The target is a phage tail protein.

Target sequence: MYKIIISVNNNEEVWTLPHCPPDFPIPQPEQHHETYEGLSRDYRRIGPLGLRHMEWTALLPVHRYPFMPSEASADGWAYVDFFDRWRDKKMPFRLIVLDSKGAARLNMPVTVNSFDVTVRKNGDLEYSIAVTEYRFIT

Starting binder sequence: QTFTPEDARRGIADFEREGFSDYDVFRALVHKSKKFAREGNITPEQRRGIFRVLARAYPKEAEAYLRNQ

This is the structural model for those sequences.
């Protein structure tokens, strides 16, 4: 099971998400090639790597469950406040995905395309998030 | 798609019928209004109208929310 960590503003805030869904995908970028039609044959131009995109749905519990990393909060609305606070400030986040041995399978800046929250009857939150890789202009 | 003060009133009634806490109802509907505003589906004036409905229904939660802004 992967561990998902979100940080912002040079680690001013760092949050471990309480739930990593099963089958969590590690994205691969698309490559934006071009094809040109010629009189007798087609030609292909190798293009640049695109930005990575990810979407997932998971829990923000208001109760502590055995699947939760010990550093994760059982205050689901605190995670919502975290995303809202830094999205309002127009700051990119850093998405870090660790495997069971602590090795980073993903470590990239992202922007949040969407963040949706539903409250379950037991008070636990369910969220859906879509992110896109962010590249700083250099 | 849109989100109106009448939609907020309906949401309050639906959540209360299901037994959700005042805090959870307030937070869920505030979050929805922020989402719709970010997406350009409602104006700041429309969002303020929704907040007035929520604050009338949940004055304690609204006061605490504004204090923490």
């Amino acid at each position: 099971m992967y561990k998902i960590i979100i940080s912002v503003n040079n680690n001013e805030e760092v949050w471990t998400l309480p739930h990593c869904p099963p089958d969590f995908p590690i994205p691969q970028p698309e490559q934006h090639h071009e094809t040109y039609e010629g009189l007798s044959r087609d030609y292909r131009r190798i293009g640049p790597l695109g930005l990575r995109h990810m979407e997932w749905t998971a829990l923000l519990p208001v109760h502590r469950y055995p699947f939760m990393p010990s550093e994760a909060s059982a205050d689901g609305w605190a995670y919502v406040d975290f995303f809202d606070r830094w999205r309002d400030k127009k700051m990119p986040f850093r998405l870090i995905v660790l495997d069971s041995k602590g090795a980073a399978r993903l470590n990239m800046p992202v922007t949040v395309n969407s963040f949706d929250v539903t409250v379950r009857k037991n008070g636990d939150l369910e969220y859906s998030i879509a992110v896109t890789e962010y590249r700083f202009i250099t | 798609q849109t989100f109106t003060p009448e939609d907020a009133r309906r949401g309050i009634a639906d959540f209360e019928r299901e037994g959700f806490s005042d805090y959870d109802v307030f937070r869920a509907l505030v979050h929805k209004s922020k989402k719709f505003a970010r997406e350009g589906n409602i104006t700041p004036e429309q969002r303020r109208g929704i907040f007035r409905v929520l604050a009338r229904a949940y004055p304690k939660e609204a006061e605490a929310y504004l204090r923490n802004q």

All structures and outcomes here are computed predictions, and none has been tested by experiment.

What happens when the first step makes the edit Asp24→Trp in the binder's second helix?

Result: The predicted effect is strongly positive, and this design becomes the current lead. Asp24 hydrogen-bonds to target Trp77 and rests against Val119. Tryptophan covers both and also reaches target Gly123, hydrogen-bonding to its backbone, so a broad ring with a donor seems to suit this largely nonpolar patch. The binder shifts, its Tyr23 gaining a hydrogen bond to target Asp75 and its Glu18 losing a salt bridge to target Lys121.

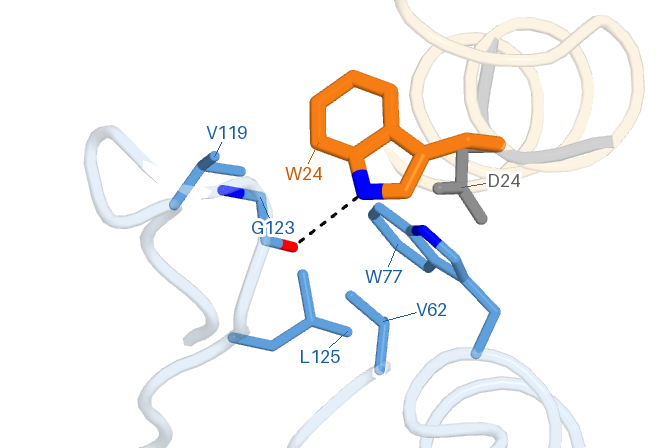
Asp24→Trp, with the old binder laid onto the new pose, shows the old side chain in gray, the new in orange, and target residues including Trp77, Val119 and Gly123 in blue. These views use one predicted model apiece and draw its polar contacts as dashes; the description keeps to bonds found in a majority of the models.

With Trp24 in place, what does Tyr23→Gln/Tyr65→Val do in helices 2 and 4?

Result: The pair is computed to be very unfavorable. In the current lead, Tyr23 lies against target Asp75 and Trp77, while Tyr65 only grazes target Asp81. The variant cannot be placed reliably, so its contacts are unknown and neither edit can be singled out.

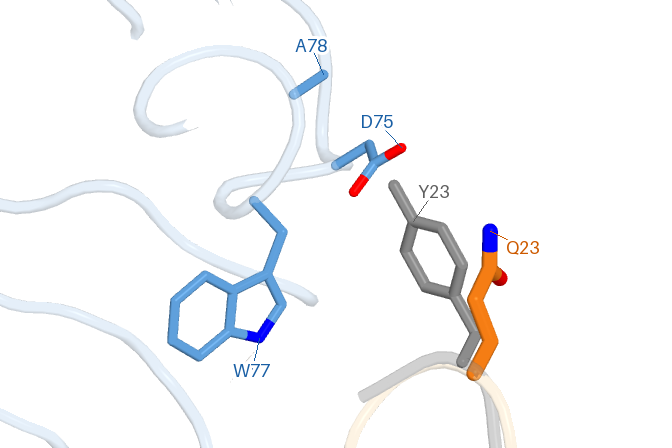
Tyr23→Gln is shown beside target Asp75, Trp77 and Ala78.

How does Phe20→Ile, in the loop before helix 2, compare with the current lead?

Result: The predicted effect is negative. Phe20 touches target Gly123, and isoleucine adds Asn122. The binder moves, however, and although it gains contact with target Val62 and Val119, its Tyr23 leaves target Asp75 and Trp77. That loss may outweigh the gains.

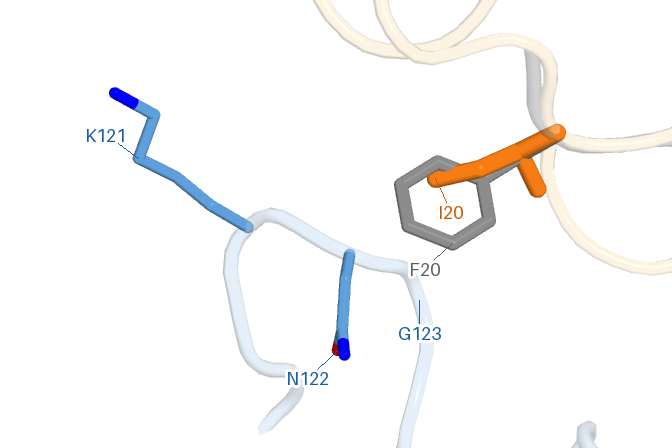
Phe20→Ile appears near target Lys121, Asn122 and Gly123, with the old binder laid onto the new pose.

What follows from Phe15→Tyr/Trp24→Phe, in helices 1 and 2?

Result: This step has a large negative predicted effect, and no dependable pose emerges. Binder Phe15 has no lasting target contact, whereas Trp24 spans target Trp77, Val119 and Gly123. Phenylalanine is smaller and has no side-chain donor, which makes position 24 the likelier cause, though the edits are not separated.

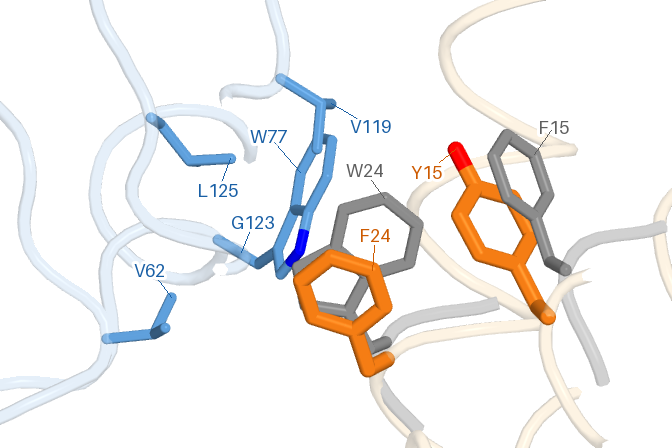
Phe15→Tyr/Trp24→Phe is drawn with target Val62, Trp77, Val119 and Gly123.

And what about Trp24→Gln on its own?

Result: It is computed to be strongly unfavorable. Glutamine keeps the hydrogen bond to the target's Gly123 backbone and adds one to Trp77, but no longer reaches Val119. Binder His31 also loses its hydrogen bond to target Asp84. Polar contacts apparently cannot replace the broad surface of the indole ring.

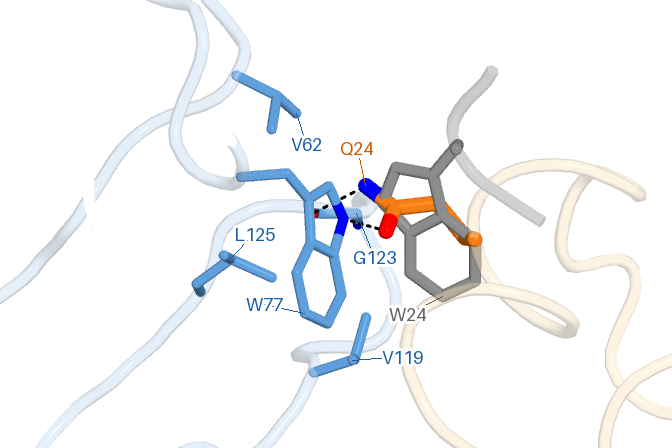
Trp24→Gln sits among target Val62, Trp77, Val119 and Gly123.

Near the binder's C-terminus, what is the effect of Tyr65→Phe/Gln69→Tyr?

Result: The predicted effect is negative. Binder Tyr65 brushes target Asp81 and Gln69 hydrogen-bonds to it, while neither replacement holds a steady contact. Binder His31 also loses its contacts with target Val80 and Asp84, so the cost may lie partly in helix 2.

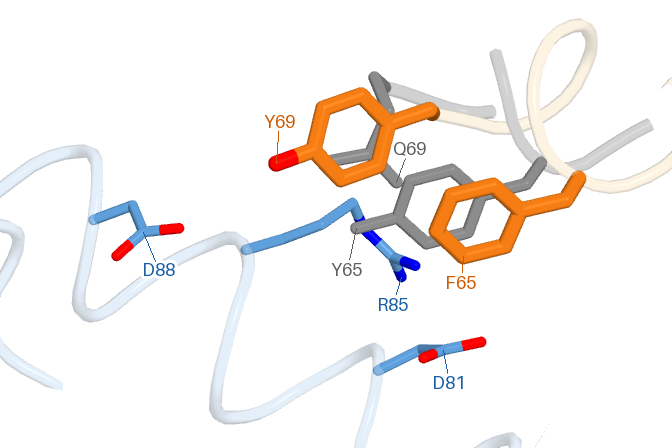
Tyr65→Phe/Gln69→Tyr is shown with target Asp81, Arg85 and Asp88.

How does the design respond to Phe20→Arg/Arg38→Gly, in the loop and late in helix 2?

Result: The combination is computed to be unfavorable. Arg20 trades contact with target Gly123 for a hydrogen bond to the Asn122 backbone. Gly38 gives up arginine's salt bridges to target Asp84 and Asp88, while removing a positive charge near Arg87. The lost bridges and glycine's tendency to loosen helices are plausible causes, but either edit could contribute.

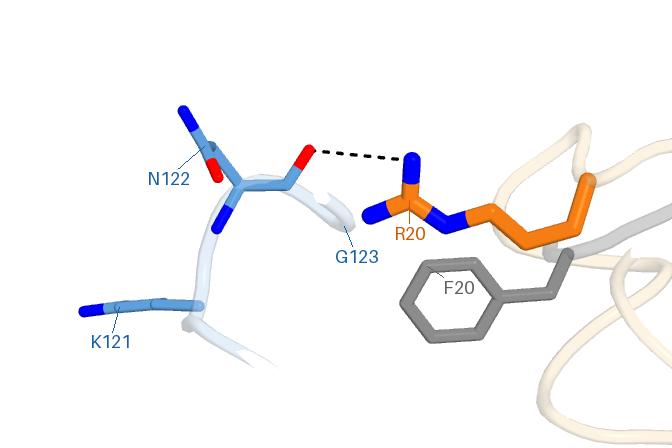
Phe20→Arg lies beside target Lys121, Asn122 and Gly123.

What if the step is Arg27→Tyr/Gln69→Met, in helix 2 and the tail?

Result: A strongly negative effect is predicted. Binder Arg27 leans on target Trp77 and forms a salt bridge with Asp81, to which binder Gln69 also hydrogen-bonds. Replacing both partners of that acid may be costly, but the variant's placement is too uncertain to tell.

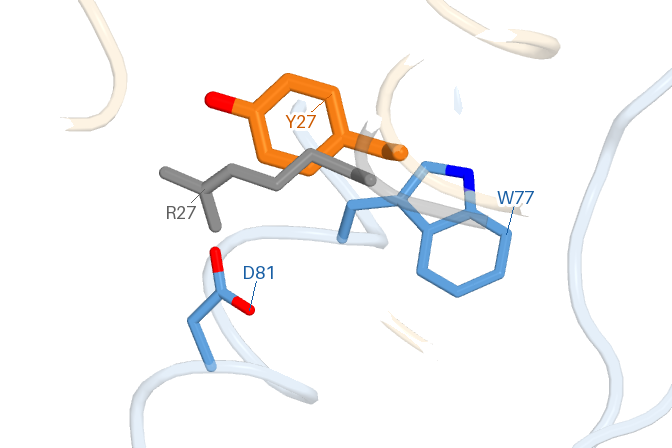
Arg27→Tyr is drawn next to target Trp77 and Asp81.

Within helix 2, what does Tyr23→His/Arg27→Met bring?

Result: The pair is computed to be favorable, and both edits join Trp24 in the current lead. His23 keeps tyrosine's hydrogen bond to target Asp75, though not its contact with Trp77. Met27 lies along target Trp77 and Asp81 as arginine does, without the salt bridge, suggesting that a long, flexible chain matters more here than charge. Binder Trp24 now also reaches target Val62, and binder Gln69 meets target Arg85. The credit belongs to the pair.

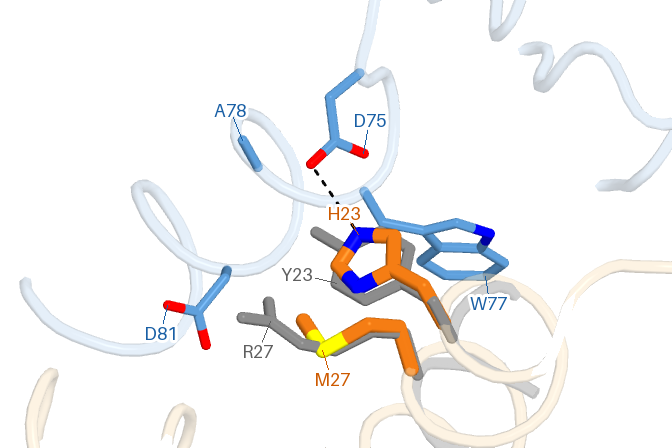
Tyr23→His/Arg27→Met appears with target Asp75, Trp77, Ala78 and Asp81.

What comes of Ala37→Leu/Arg47→Gln, in helices 2 and 3?

Result: The predicted effect is positive, and the current lead takes on both edits. Neither position touches the target steadily before or after, and binder Gln69 loses its hydrogen bond to target Asp81. The contacts do not explain the gain, which might arise within the binder's own fold.

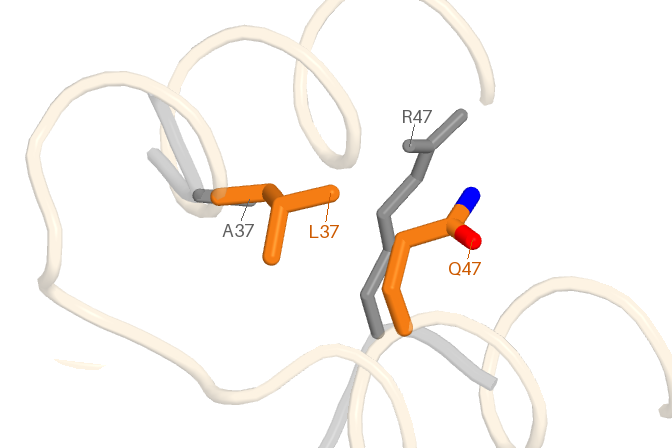
Ala37→Leu/Arg47→Gln is shown with no target residue near enough to draw.

How does Phe15→Tyr/Val25→Ile fare in helices 1 and 2?

Result: The predicted effect is about neutral, so the current lead stays. Both edits are conservative, adding a hydroxyl and a carbon respectively, and neither the old nor the new side chains engage the target consistently.

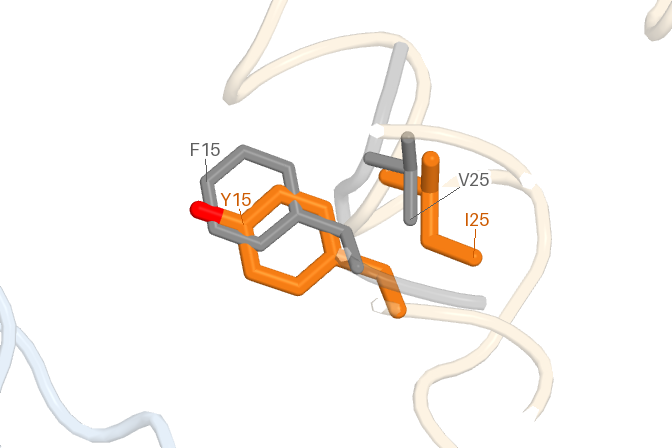
Phe15→Tyr/Val25→Ile appears without any target residue in drawing range.

What does Trp24→Tyr do to the current lead?

Result: This edit is computed to be highly unfavorable. Like tryptophan, tyrosine touches target Val62, Trp77 and Gly123 and hydrogen-bonds to the Gly123 backbone, but it misses Val119. Binder Asn68 also loses its hydrogen bond to target Asp81. Since the original Asp24 touches target Val119 too, tryptophan's advantage probably comes from covering the whole patch at once.

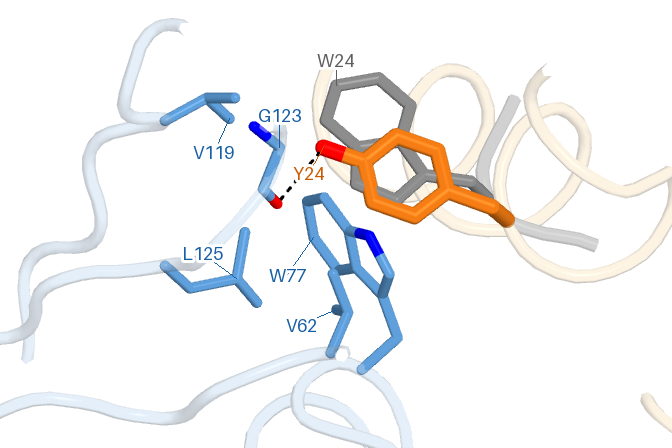
Trp24→Tyr is set among target Val62, Trp77, Val119 and Gly123.

One turn along the helix, what happens with Met27→Leu?

Result: The predicted effect is large and negative. Met27 rests on target Trp77 and Asp81, whereas the leucine variant has no trustworthy pose. Both side chains are nonpolar, so shape is the likely issue: unbranched methionine and arginine may fit where branched leucine, and perhaps the earlier tyrosine, cannot.

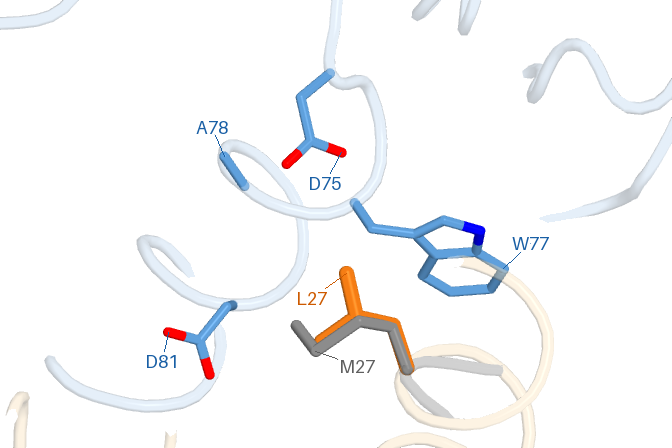
Met27→Leu is shown near target Trp77 and Asp81, with the variant laid onto the earlier design's pose.

What is the outcome of Phe20→Asp/His23→Tyr, around the start of helix 2?

Result: Together they are computed to be very unfavorable. In the current lead, Phe20 meets target Gly123 and His23 bonds to target Asp75; the variant cannot be positioned with confidence. Earlier leads accommodate Tyr23, so suspicion falls on the charged Asp20, although those leads also differ at position 27.

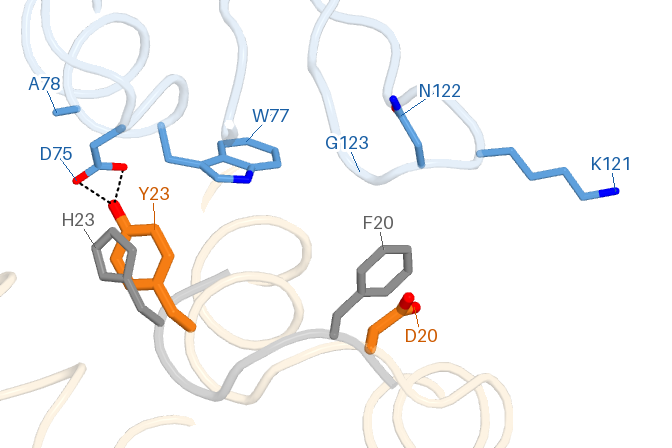
Phe20→Asp/His23→Tyr is drawn with target Asp75, Trp77, Asn122 and Gly123.

In the middle of helix 2, how does Ala28→Val play out?

Result: Its predicted effect is strongly negative. Both side chains touch target Trp77, but with valine, binder Met27 loses contact with target Asp81. Binder Lys34 switches its salt bridge from target Asp88 to Asp84, and binder Arg38 loses its bridge to Asp84. The extra bulk may nudge the helix out of a close fit.

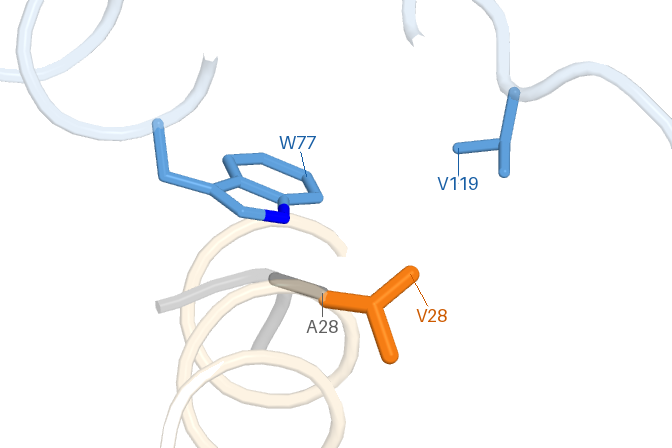
Ala28→Val sits beside target Trp77 and Val119.

What about Trp24→Ser/His31→Tyr, along the same helix face?

Result: The step is computed to be strongly unfavorable. Serine only skims target Val62 and Trp77, leaving Val119 and Gly123 behind. Tyr31 keeps histidine's contact with target Trp77 and Val80 and adds Val117, but loses the hydrogen bond to Asp84. The other position 24 variants suggest that losing tryptophan is enough to explain this, leaving the effect of Tyr31 unknown.

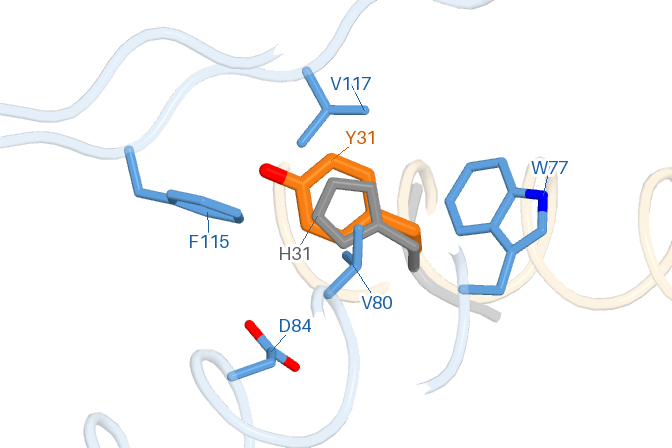
His31→Tyr appears with target Trp77, Val80, Asp84 and Val117.

At the end of helix 4, what does Asn68→Asp change?

Result: A large negative effect is predicted. Binder Asn68 hydrogen-bonds to target Asp81, while aspartate merely grazes Arg85. The shapes are nearly identical, but a donor becomes a negative charge that the target's acid probably repels. Binder Gln69 regains its bond to target Asp81, while binder Arg38 loses its salt bridge to target Asp88.

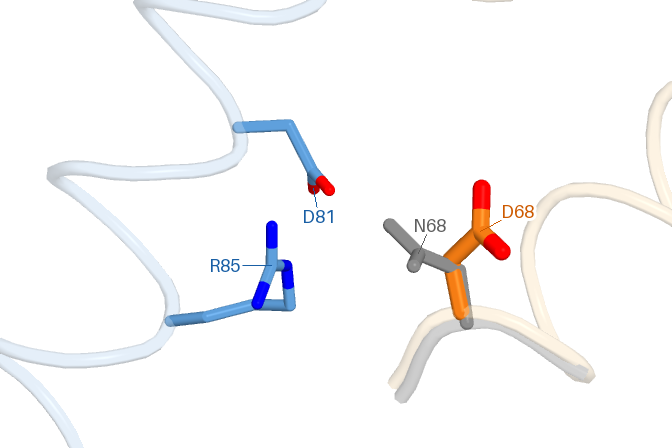
Asn68→Asp is shown next to target Asp81 and Arg85.

How does Phe15→Tyr/Glu39→Asn, in helices 1 and 2, compare?

Result: It is computed to be roughly neutral and is not carried forward. Neither position has a persistent target contact in either form. Tyr15 again appears tolerated, which supports Trp24→Phe as the source of the earlier loss when those edits come together.

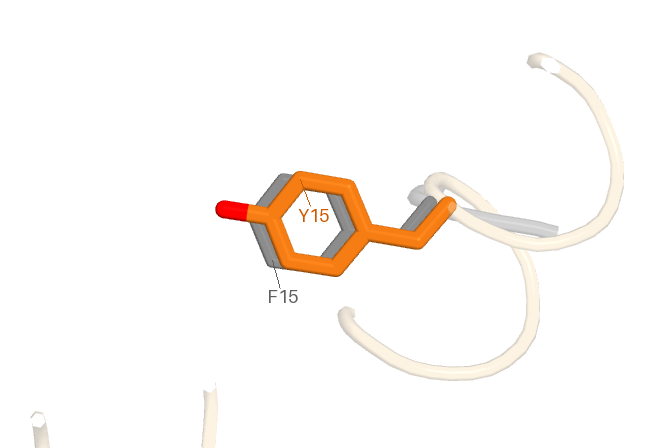
Phe15→Tyr is shown with no target residue close enough to include.

The best design overall carries Tyr23→His/Asp24→Trp/Arg27→Met/Ala37→Leu/Arg47→Gln. It is computed to be far more favorable than the start, and its interface is predicted with confidence.

Final binder sequence: QTFTPEDARRGIADFEREGFSDHWVFMALVHKSKKFLREGNITPEQQRGIFRVLARAYPKEAEAYLRNQ

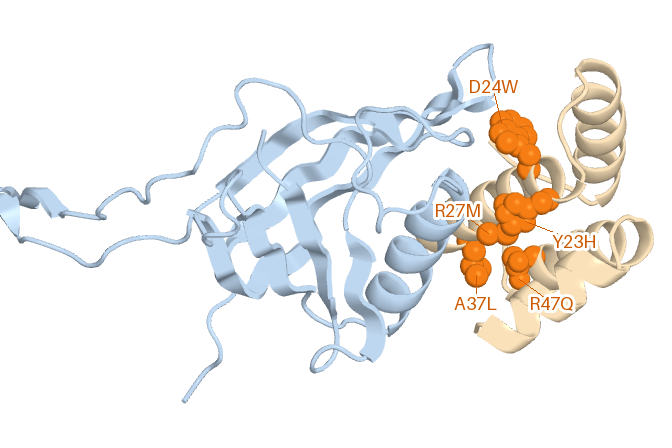
The whole final complex shows the target in pale blue and the binder in pale orange, with side chains that differ from the start as orange spheres.

The predictions favor a binder whose second helix fits closely around target Trp77. The clearest preference is tryptophan at binder position 24, covering target Val62, Trp77 and Val119 while hydrogen-bonding to the Gly123 backbone. Beside it, they favor a flexible, unbranched methionine at 27 and a small alanine at 28. Phenylalanine at binder position 20 rests on target Gly123 and is preferred to isoleucine.

Around this core, the favored design meets the target's acids with hydrogen-bonding or positive side chains: binder His23 pairs with target Asp75, Asn68 with Asp81, His31 with Asp84, Lys34 with Asp88, and Arg38 with both Asp84 and Asp88. Of these, only Asn68 is tested alone. Binder Leu37 and Gln47 help as a pair for reasons the contacts do not reveal, while positions 15, 25 and 39 tolerate the edits tried.

On these predictions, the things to avoid in the binder are a smaller side chain at 24, even an aromatic one, branching at 27, added bulk at 28, and a negative charge at 68 facing target Asp81.